How does a small protein grip a site that is part strand and part helix? An exposed strand edge offers backbone hydrogen bonds, which demand precise alignment, while a largely nonpolar helix face calls for side chains of matching shape. The target here, a thioredoxin family protein from an unclassified Rubrivirga, presents both to a 71-residue minibinder. All structures below are computed models, and the binding outcomes are predictions drawn from them, not measurements.

Target sequence: MRLVALLLTLAAPPALAQVEWAPLPAALEAAEAQDRPALVYVQAAWCGPCRRLERETFADPAVQDRLRRFTRARLTVDDRDRQHRVDAWRLSEAEWAAHYGAEATPTLVFLAPDGTVLGRQFGFLPSSGLLPILDTALAAAAPAPPEGETRR

Starting binder sequence: QLPYPGYSAFQMNSKNGKPLIEVYFSEKGDYVYVPYLDKDGKLIKKKKIPKSEFSYDDFFKEVRKYVKENQ

This is the structural model for those sequences.
């Protein structure tokens, strides 16, 4: 009686999870509650460079690792029907995009945990360009060390 | 809204929300194009850099240094 144990370790494909996006209020609330920066991605279905960004750049595991350090919301630049309430304001996605100065697509808006706009990235970039931008935004979002504690 | 249609652009604010830096670049073929601006924001020249000689990492190290020094 022969027992042949063939252990097929199927290498799991790399985690190809699409970037997950929350509604804008949930992403902003989580950013403040967790002391994490937020990223708002402004796009539209007709935006060819947006589809390329998602297909080529957001699919990169190194980019996904950086994106997970932000809370994440997506807005459709010309959606005047879907609304979000943040604090006292209920605005459409188009109006939120305008509020963030993000009326071109694709645009990435970088927010501090308190919702302050740290900066923006306009237009398509490959991973080699977007990675250092994400690192720059993350560094800007980090709280400054208390003066005196860092030096002494 | 962007001063250079067809360029990618990156903007950073200071911690007080005040504009601090804006940089532009365009990848076309085997090159990256970076505009040179005068003190009034007017285009003087485009720098054309082979992709094999351009490093986003090195470029954004200088951007981060500028941001840190001018907070």
């Amino acid at each position: 009686m022969r027992l042949v144990a063939l252990l097929l370790t199927l290498a799991a494909p790399p985690a190809l999870a699409q970037v997950e996006w929350a509604p804008l209020p949930a992403a902003l609330e989580a950013a403040e509650a967790q002391d994490r920066p937020a990223l708002v991605y402004v796009q539209a279905a007709w935006c060819g460079p947006c589809r390329r960004l998602e297909r080529e750049t957001f699919a990169d595991p190194a980019v996904q690792d950086r994106l997970r350090r932000f809370t994440r919301a997506r807005l459709t630049v010309d959606d005047r029907d879907r609304q979000h309430r943040v604090d006292a304001w209920r605005l459409s996605e188009a109006e939120w995009a305008a509020h963030y100065g993000a009326e071109a697509t694709p645009t990435l808006v970088f927010l501090a945990p308190d919702g302050t706009v740290l900066g923006r990235q306009f237009g398509f970039l490959p991973s080699s360009g977007l990675l250092p931008i994400l690192d720059t935004a993350l560094a800007a979002a980090a709280p400054a060390p208390p003066e005196g504690e860092t030096r002494r | 809204q962007l001063p250079y249609p067809g360029y990618s652009a990156f903007q950073m604010n200071s911690k007080n929300g005040k504009p601090l830096i804006e940089v532009y670049f365009s990848e076309k073929g085997d090159y990256v194009y970076v505009p040179y601006l005068d003190k009034d924001g007017k285009l003087i020249k485009k720098k054309k850099i082979p992709k094999s000689e351009f490093s986003y990492d090195d470029f954004f190290k200088e951007v981060r240094k500028y941001v840190k020094e001018n907070q």

Residues numbered above 100 are the target's, and lower numbers are the binder's unless stated otherwise. At the start, the binder's first strand pairs through A9, Q11 and N13 with the backbone of F122, R120 and L118. Its helix lays Y56, F60 and R64 along the target's helix, from S128 to T136. Each candidate is made from the current lead, initially this design, and compared with it.

Would you expect F60L, in the binder's helix, to help it engage the target? No, predicted engagement is about the same. Leucine touches P132 and I133 just as phenylalanine does, so a smaller hydrophobe seems adequate in this setting, although L2 and Q11 lose touch with F122. The starting design remains the lead.

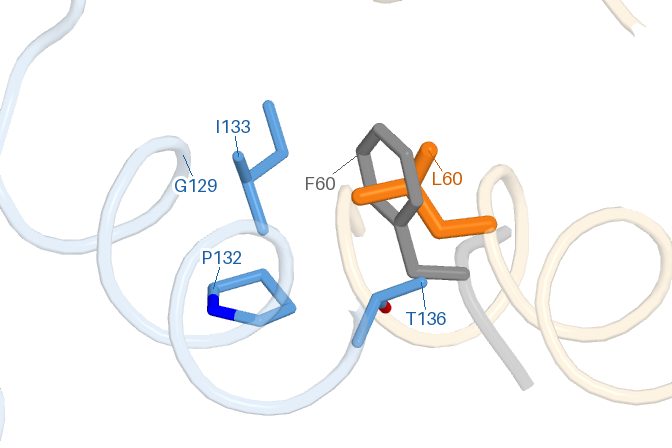
F60L beside target G129, P132, I133 and T136, with the old side chain gray, the new one orange and the target's residues blue. Only one of the repeated predictions is pictured each time, with dashes for its possible hydrogen bonds; only those that persist from model to model count as bonds in the text.

Relative to the current lead, would F60H raise or lower binding? It is predicted to lower it, and is not kept. Histidine still reaches P132 and I133, but it brings polar nitrogens to two hydrocarbon side chains that cannot hydrogen-bond with them, a plausible cost. S8 also loses its hydrogen bond to the F124 backbone.

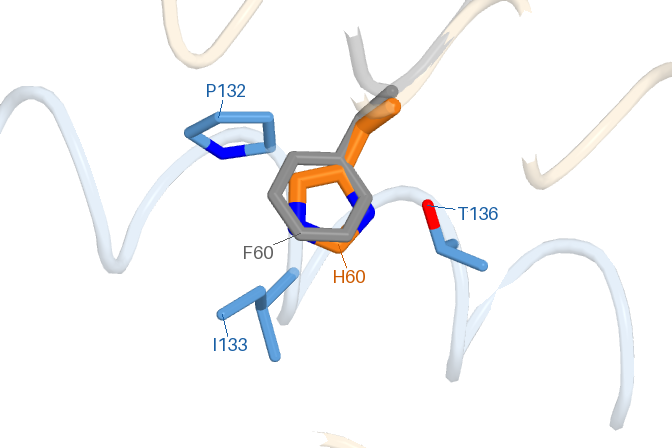
F60H beside target P132, I133 and T136.

Do F10L and F25Y, in the binder's first and second strands, improve complementarity? Yes, predicted binding improves greatly, and this candidate becomes the lead. L10 keeps Q121 and I133 but gives up F110 and T136, while Y25 rests against L125 as F25 did. Nearby, E27 gains a salt bridge with the target's R52, and Y56 shifts from L125 to P132. This comparison alone cannot divide the credit between the two mutations.

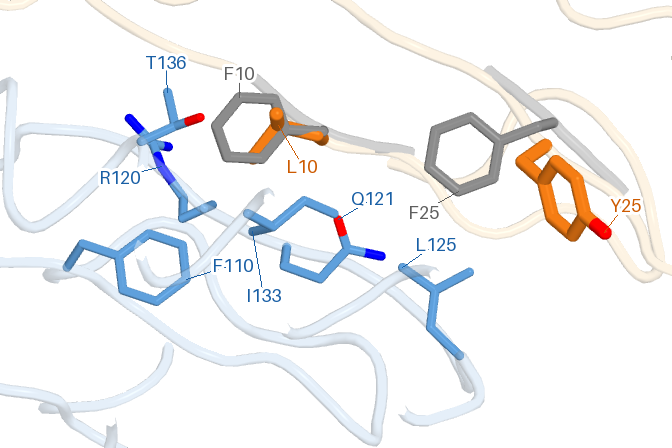
F10L and F25Y with target F110, Q121, L125, I133 and T136.

What do S8V and N13E, at opposite ends of the first strand, do to complex formation? It is predicted to be strongly disfavoured, with no reliable placement for the binder. In the lead, S8 lies against G123 and L125, and N13 hydrogen-bonds to the V117 and L118 backbones. Valine adds a branch at one end, and glutamate replaces a hydrogen-bond donor with a negative charge at the other. Either could be responsible, and both are dropped.

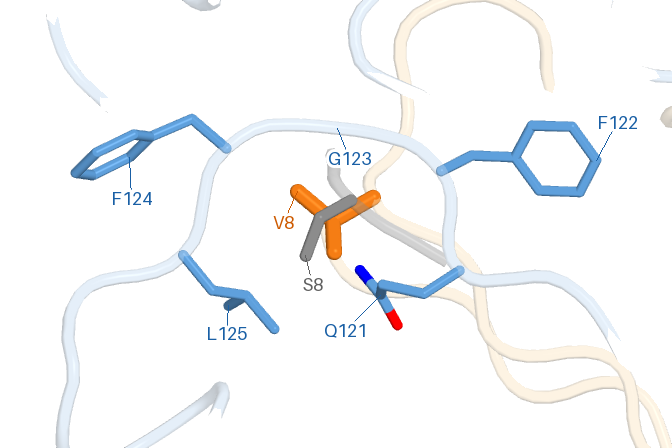
S8V beside target F122, G123, F124 and L125.

Would you expect R64I, in the helix, to help engagement? No, the modelled effect is about neutral, so the lead stands. Arginine touches T136 and hydrogen-bonds to it, whereas isoleucine leans on P132. Among other shifts, Y25 gains a hydrogen bond to Q121 and M12 leaves T136. The arginine's bond appears replaceable here, perhaps because new contacts make up for it.

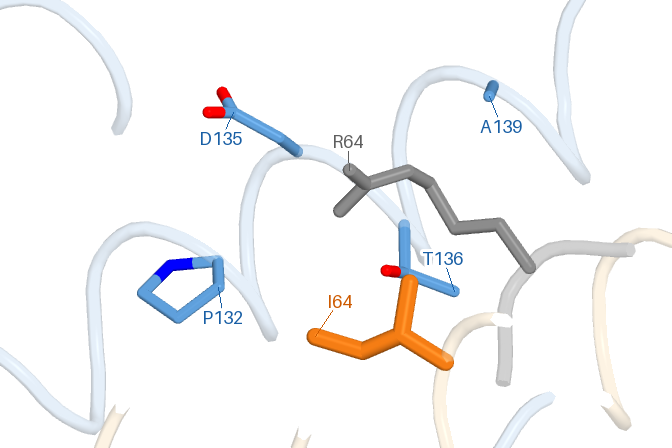
R64I near target P132, D135, T136 and A139.

Would Q11R, midway along the first strand, raise or lower binding? Lower it, according to the prediction, so Q11 stays. The backbone pairing with R120 survives, but glutamine's additional hydrogen bond to that residue gives way to two positive charges close together. A new contact with F122 apparently does not compensate, and the salt bridge from E27 to target R52 is also lost.

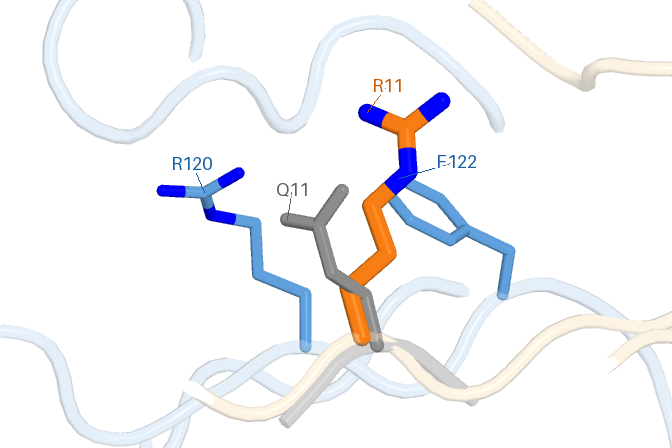
Q11R beside target R120 and F122.

Do L10S in the first strand and K15I in the following loop improve the fit? No, predicted binding is far worse, and the model cannot settle on a bound arrangement. In the lead, L10 nestles against Q121 and I133, while K15 only grazes T116. Putting a small polar serine at the more engaged position is the likelier cause, though the pair does not prove it. Neither is kept.

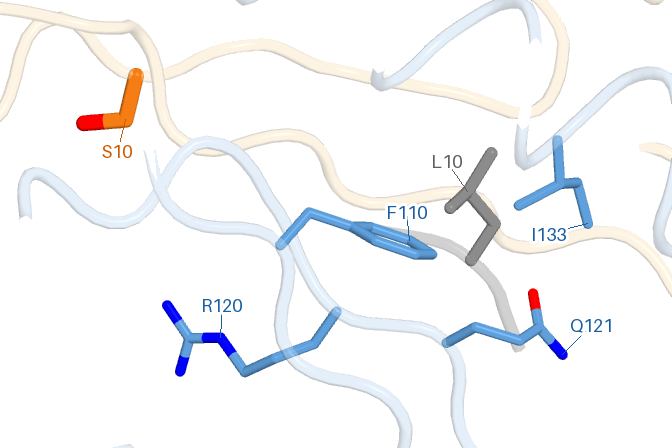
L10S laid onto the earlier design's pose, near target F110, R120, Q121 and I133.

How do F60Y and R64Y, one helical turn apart, affect complex formation? It is predicted to be disfavoured, and the lead is unchanged. Y60 retains P132 and I133 but adds a hydroxyl to a nonpolar contact. Y64 touches T136 and A139 without arginine's hydrogen bond. The salt bridge to target R52 disappears too, and the loss cannot be assigned to either tyrosine alone.

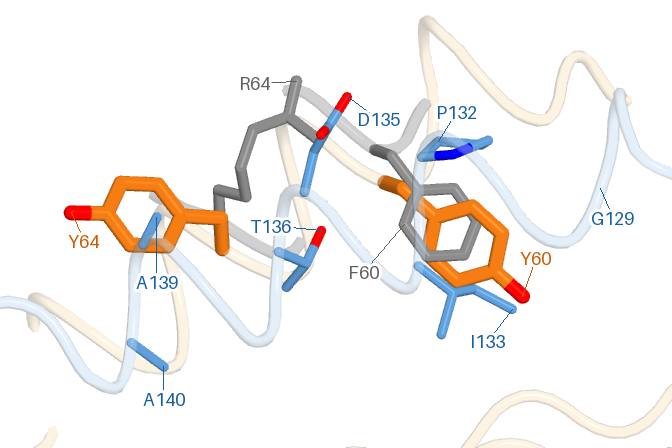
F60Y and R64Y along target P132, I133, T136 and A139.

Would you expect L10F, which restores the original residue, to help engagement? Yes, it is predicted to help, and this candidate takes the lead. The larger ring recovers F110 while keeping Q121 and I133, and M12 gains contacts with L118 and A140. Phenylalanine seems to fill this space more completely than leucine. The lead now differs from the start only by F25Y, so the earlier gain can be credited to the tyrosine.

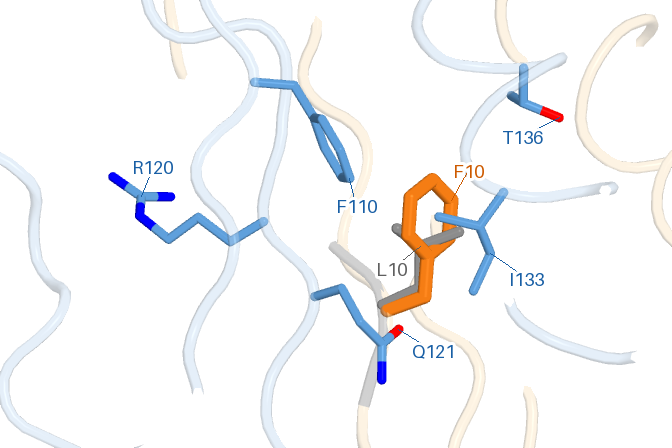
L10F among target F110, R120, Q121, I133 and T136.

Relative to this new lead, would F60L raise or lower binding? It is expected to lower it sharply, and is discarded. F60 now spans P132, I133 and T136, while leucine reaches only the first two, and M12 loses L118 and A140. The same mutation was neutral in the starting design, where F60 did not touch T136. The ring may matter more once it has more surface to cover.

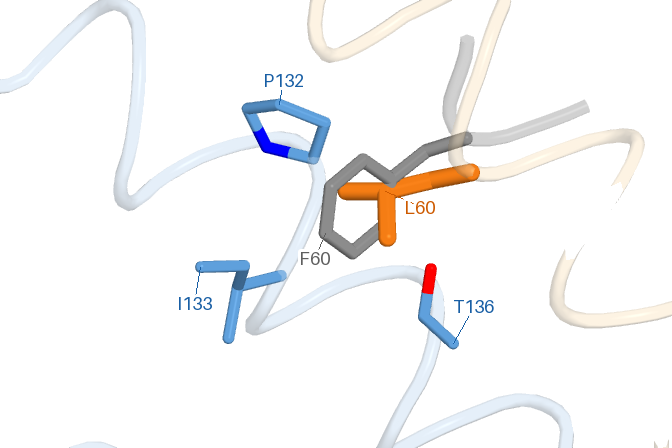
F60L against target P132, I133 and T136.

Does Y56M, in the helix, improve complementarity? No, computed binding worsens greatly, so Y56 is retained. Tyrosine stretches across L125, G129 and P132, but methionine touches only G129. Glycine has no side chain and leaves a shallow patch on a helix, which a broad ring probably covers better than a thin, flexible chain.

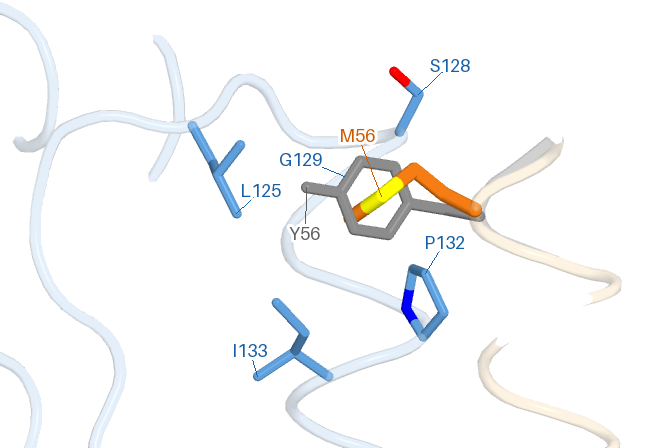
Y56M near target L125, S128, G129, P132 and I133.

What does F59V, also in the helix, do to complex formation? It is predicted to be disfavoured, and the mutation is dropped. Neither residue makes lasting contact with the target, so the interface contacts do not explain this. F59 may support the binder's own fold, and valine is both smaller and less suited to a helix.

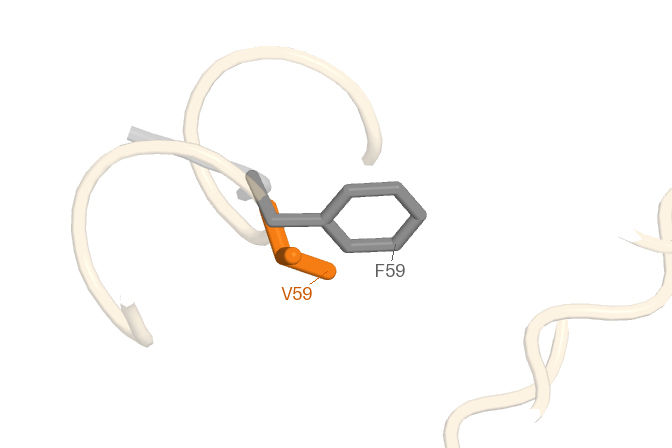
F59V, with no target residue close enough to be drawn.

Would you expect M12R, in the first strand, to help engagement? No, it is predicted to hinder it severely, leaving no dependable model of the complex. Methionine lies among L118, T136 and A140, where the target's strand and helix meet. That mostly nonpolar spot offers little to stabilise a charge, which probably explains the result. M12 stays.

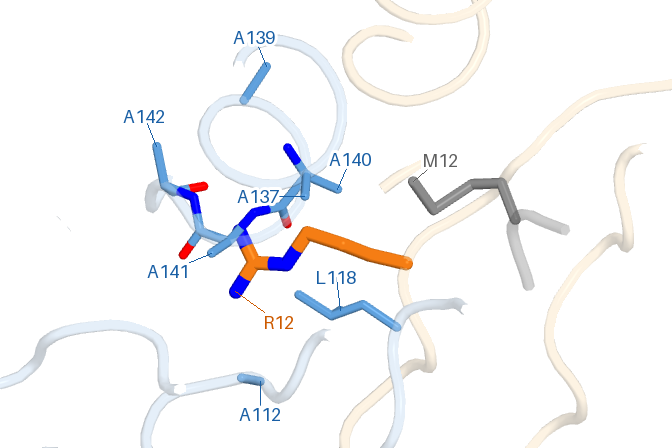
M12R laid onto the earlier design's pose, near target L118, A137, A139 and A140.

Would Q11V raise or lower binding? The prediction is that it lowers it, and the lead holds. Valine suits strands and keeps the backbone pairing with R120, but its side chain cannot hydrogen-bond. F10 also loses F110, and S8 leaves G123 and L125. Both valine and arginine forfeit glutamine's extra bond to R120, which suggests that this bond is worth having.

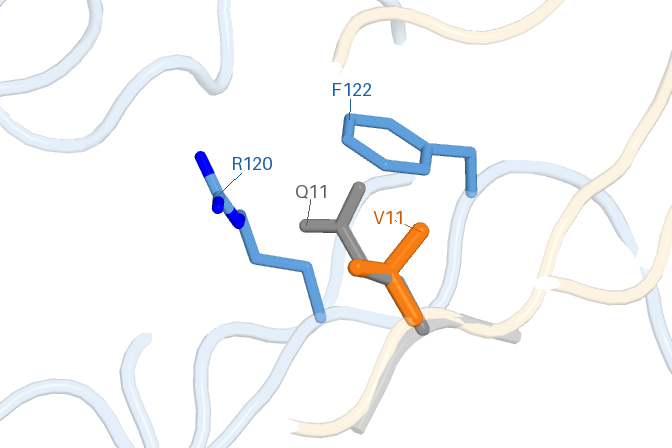
Q11V beside target R120 and F122.

Does R64N improve the fit? No, modelled binding is much worse, so R64 remains. The short asparagine only brushes T136 and A139, losing arginine's hydrogen bond and close contact with T136, while M12 parts from L118 and A140. Isoleucine was tolerated in an earlier lead, so the need may be for enough hydrocarbon to meet the helix, more than for charge.

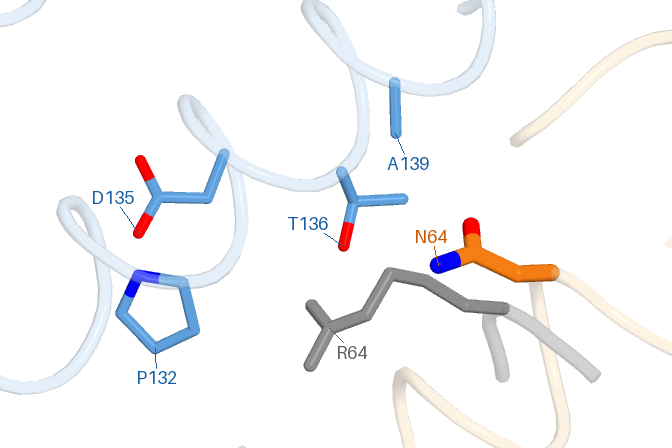
R64N near target P132, D135, T136 and A139.

How does F60Y on its own affect complex formation? It is predicted to be disfavoured, and is not carried forward. Tyrosine keeps P132 and I133 but loses T136, and M12 loses A140. The added hydroxyl finds no hydrogen-bond partner on the target. Together with the histidine result, this suggests that position 60 prefers a wholly nonpolar side chain.

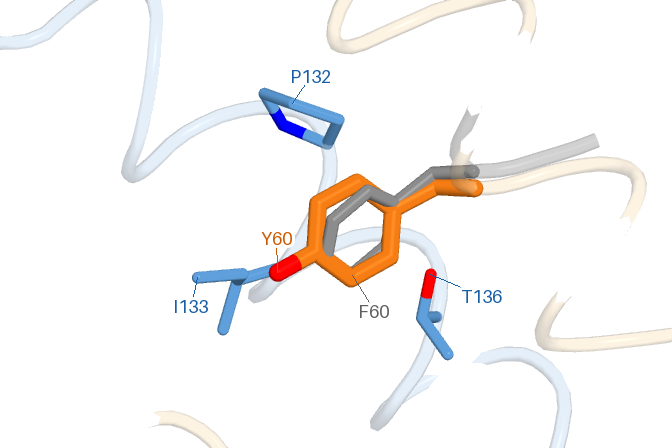
F60Y against target P132, I133 and T136.

Would you expect N13S to help engagement? No, a large loss is predicted, and N13 is kept. Serine preserves the backbone pairing and contact with L118, but lacks the hydrogen bond to the V117 backbone, presumably because it is too short. New hydrogen bonds from S8 to F124, and from A9 and Y25 to Q121, do not rescue it.

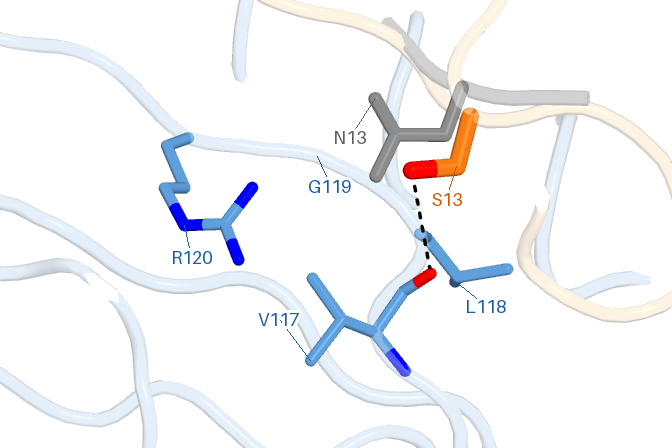
N13S beside target V117, L118, G119 and R120.

Would P5E, in the binder's opening loop, together with F60L raise or lower binding? The pair is expected to lower it greatly, and is set aside. Position 5 has no persistent target contact as either residue, while L60 holds only P132, giving up I133 and T136. F60L alone already causes a large predicted loss in this lead, so little can be concluded about P5E.

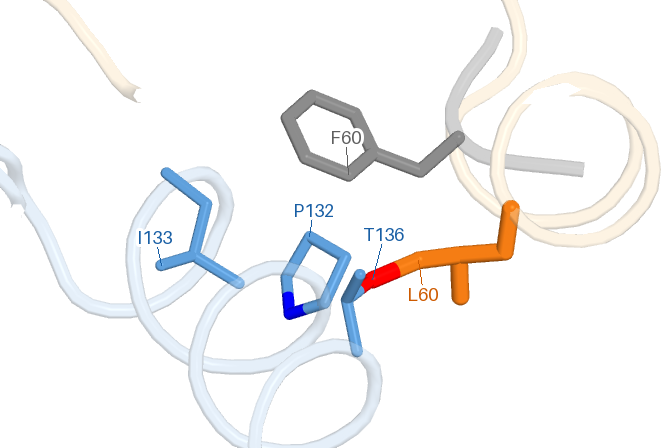
F60L near target P132, I133 and T136.

Do A9M and N13Q, both in the first strand, improve complementarity? No, predicted binding worsens, and neither is adopted. M9 keeps its backbone pairing with F122 but, despite its size, loses alanine's close packing there. Q13 still pairs with L118 but hydrogen-bonds to R120 instead of V117. The missing V117 bond echoes N13S, though A9M may share the blame.

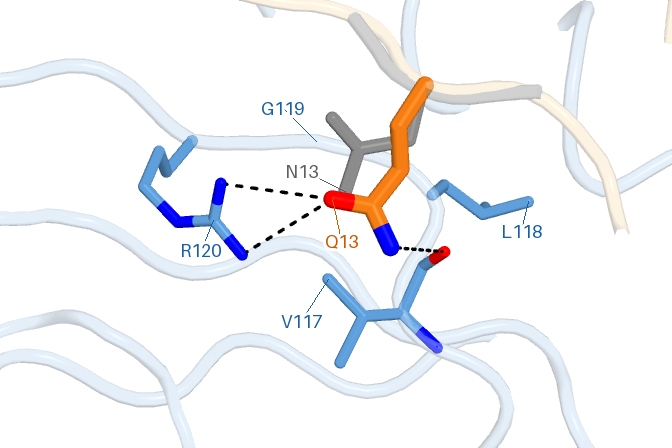
N13Q beside target V117, L118, G119 and R120.

The best design overall is the starting binder with the single mutation F25Y. It is predicted to bind far better than the start, with a confidently modelled interface. Y25 itself makes no consistent target contact in that model, so its benefit may be indirect, perhaps through positioning E27 toward the target's R52.

Final binder sequence: QLPYPGYSAFQMNSKNGKPLIEVYYSEKGDYVYVPYLDKDGKLIKKKKIPKSEFSYDDFFKEVRKYVKENQ

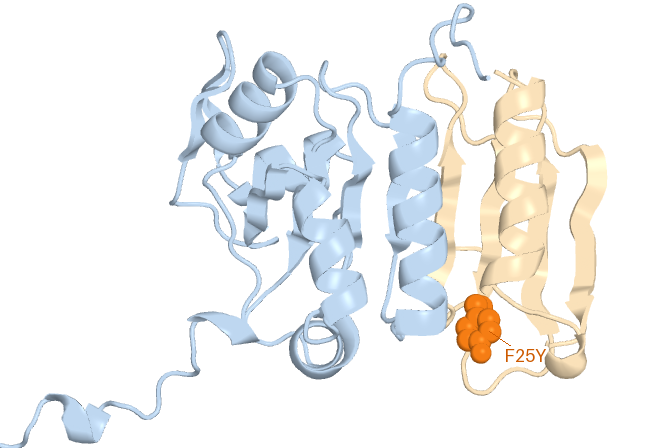
The whole final complex, with the target pale blue, the binder pale orange and the side chain that differs from the start as orange spheres.

For this target, the predictions favour a binder strand paired with L118, R120 and F122, with side chains that alternate in character. Neutral amides suit positions 11 and 13: glutamine to bond with R120, and asparagine to reach the V117 backbone. Hydrophobes suit positions 10 and 12: phenylalanine against F110, Q121 and I133, and methionine among L118, T136 and A140. Small residues at 8 and 9 are the cautious choice, though neither was changed alone.

Along the target's helix, the predictions favour tyrosine at 56 over G129, phenylalanine at 60 across P132, I133 and T136, and a substantial side chain such as arginine at 64. They also favour tyrosine at 25, with E27 near target R52, and keeping F59 behind the interface. They argue against a positive charge at 11 or 12, polar rings at 60, and trimming the side chains at 10, 13, 56, 60 or 64, even where a smaller residue was tolerated in an earlier design.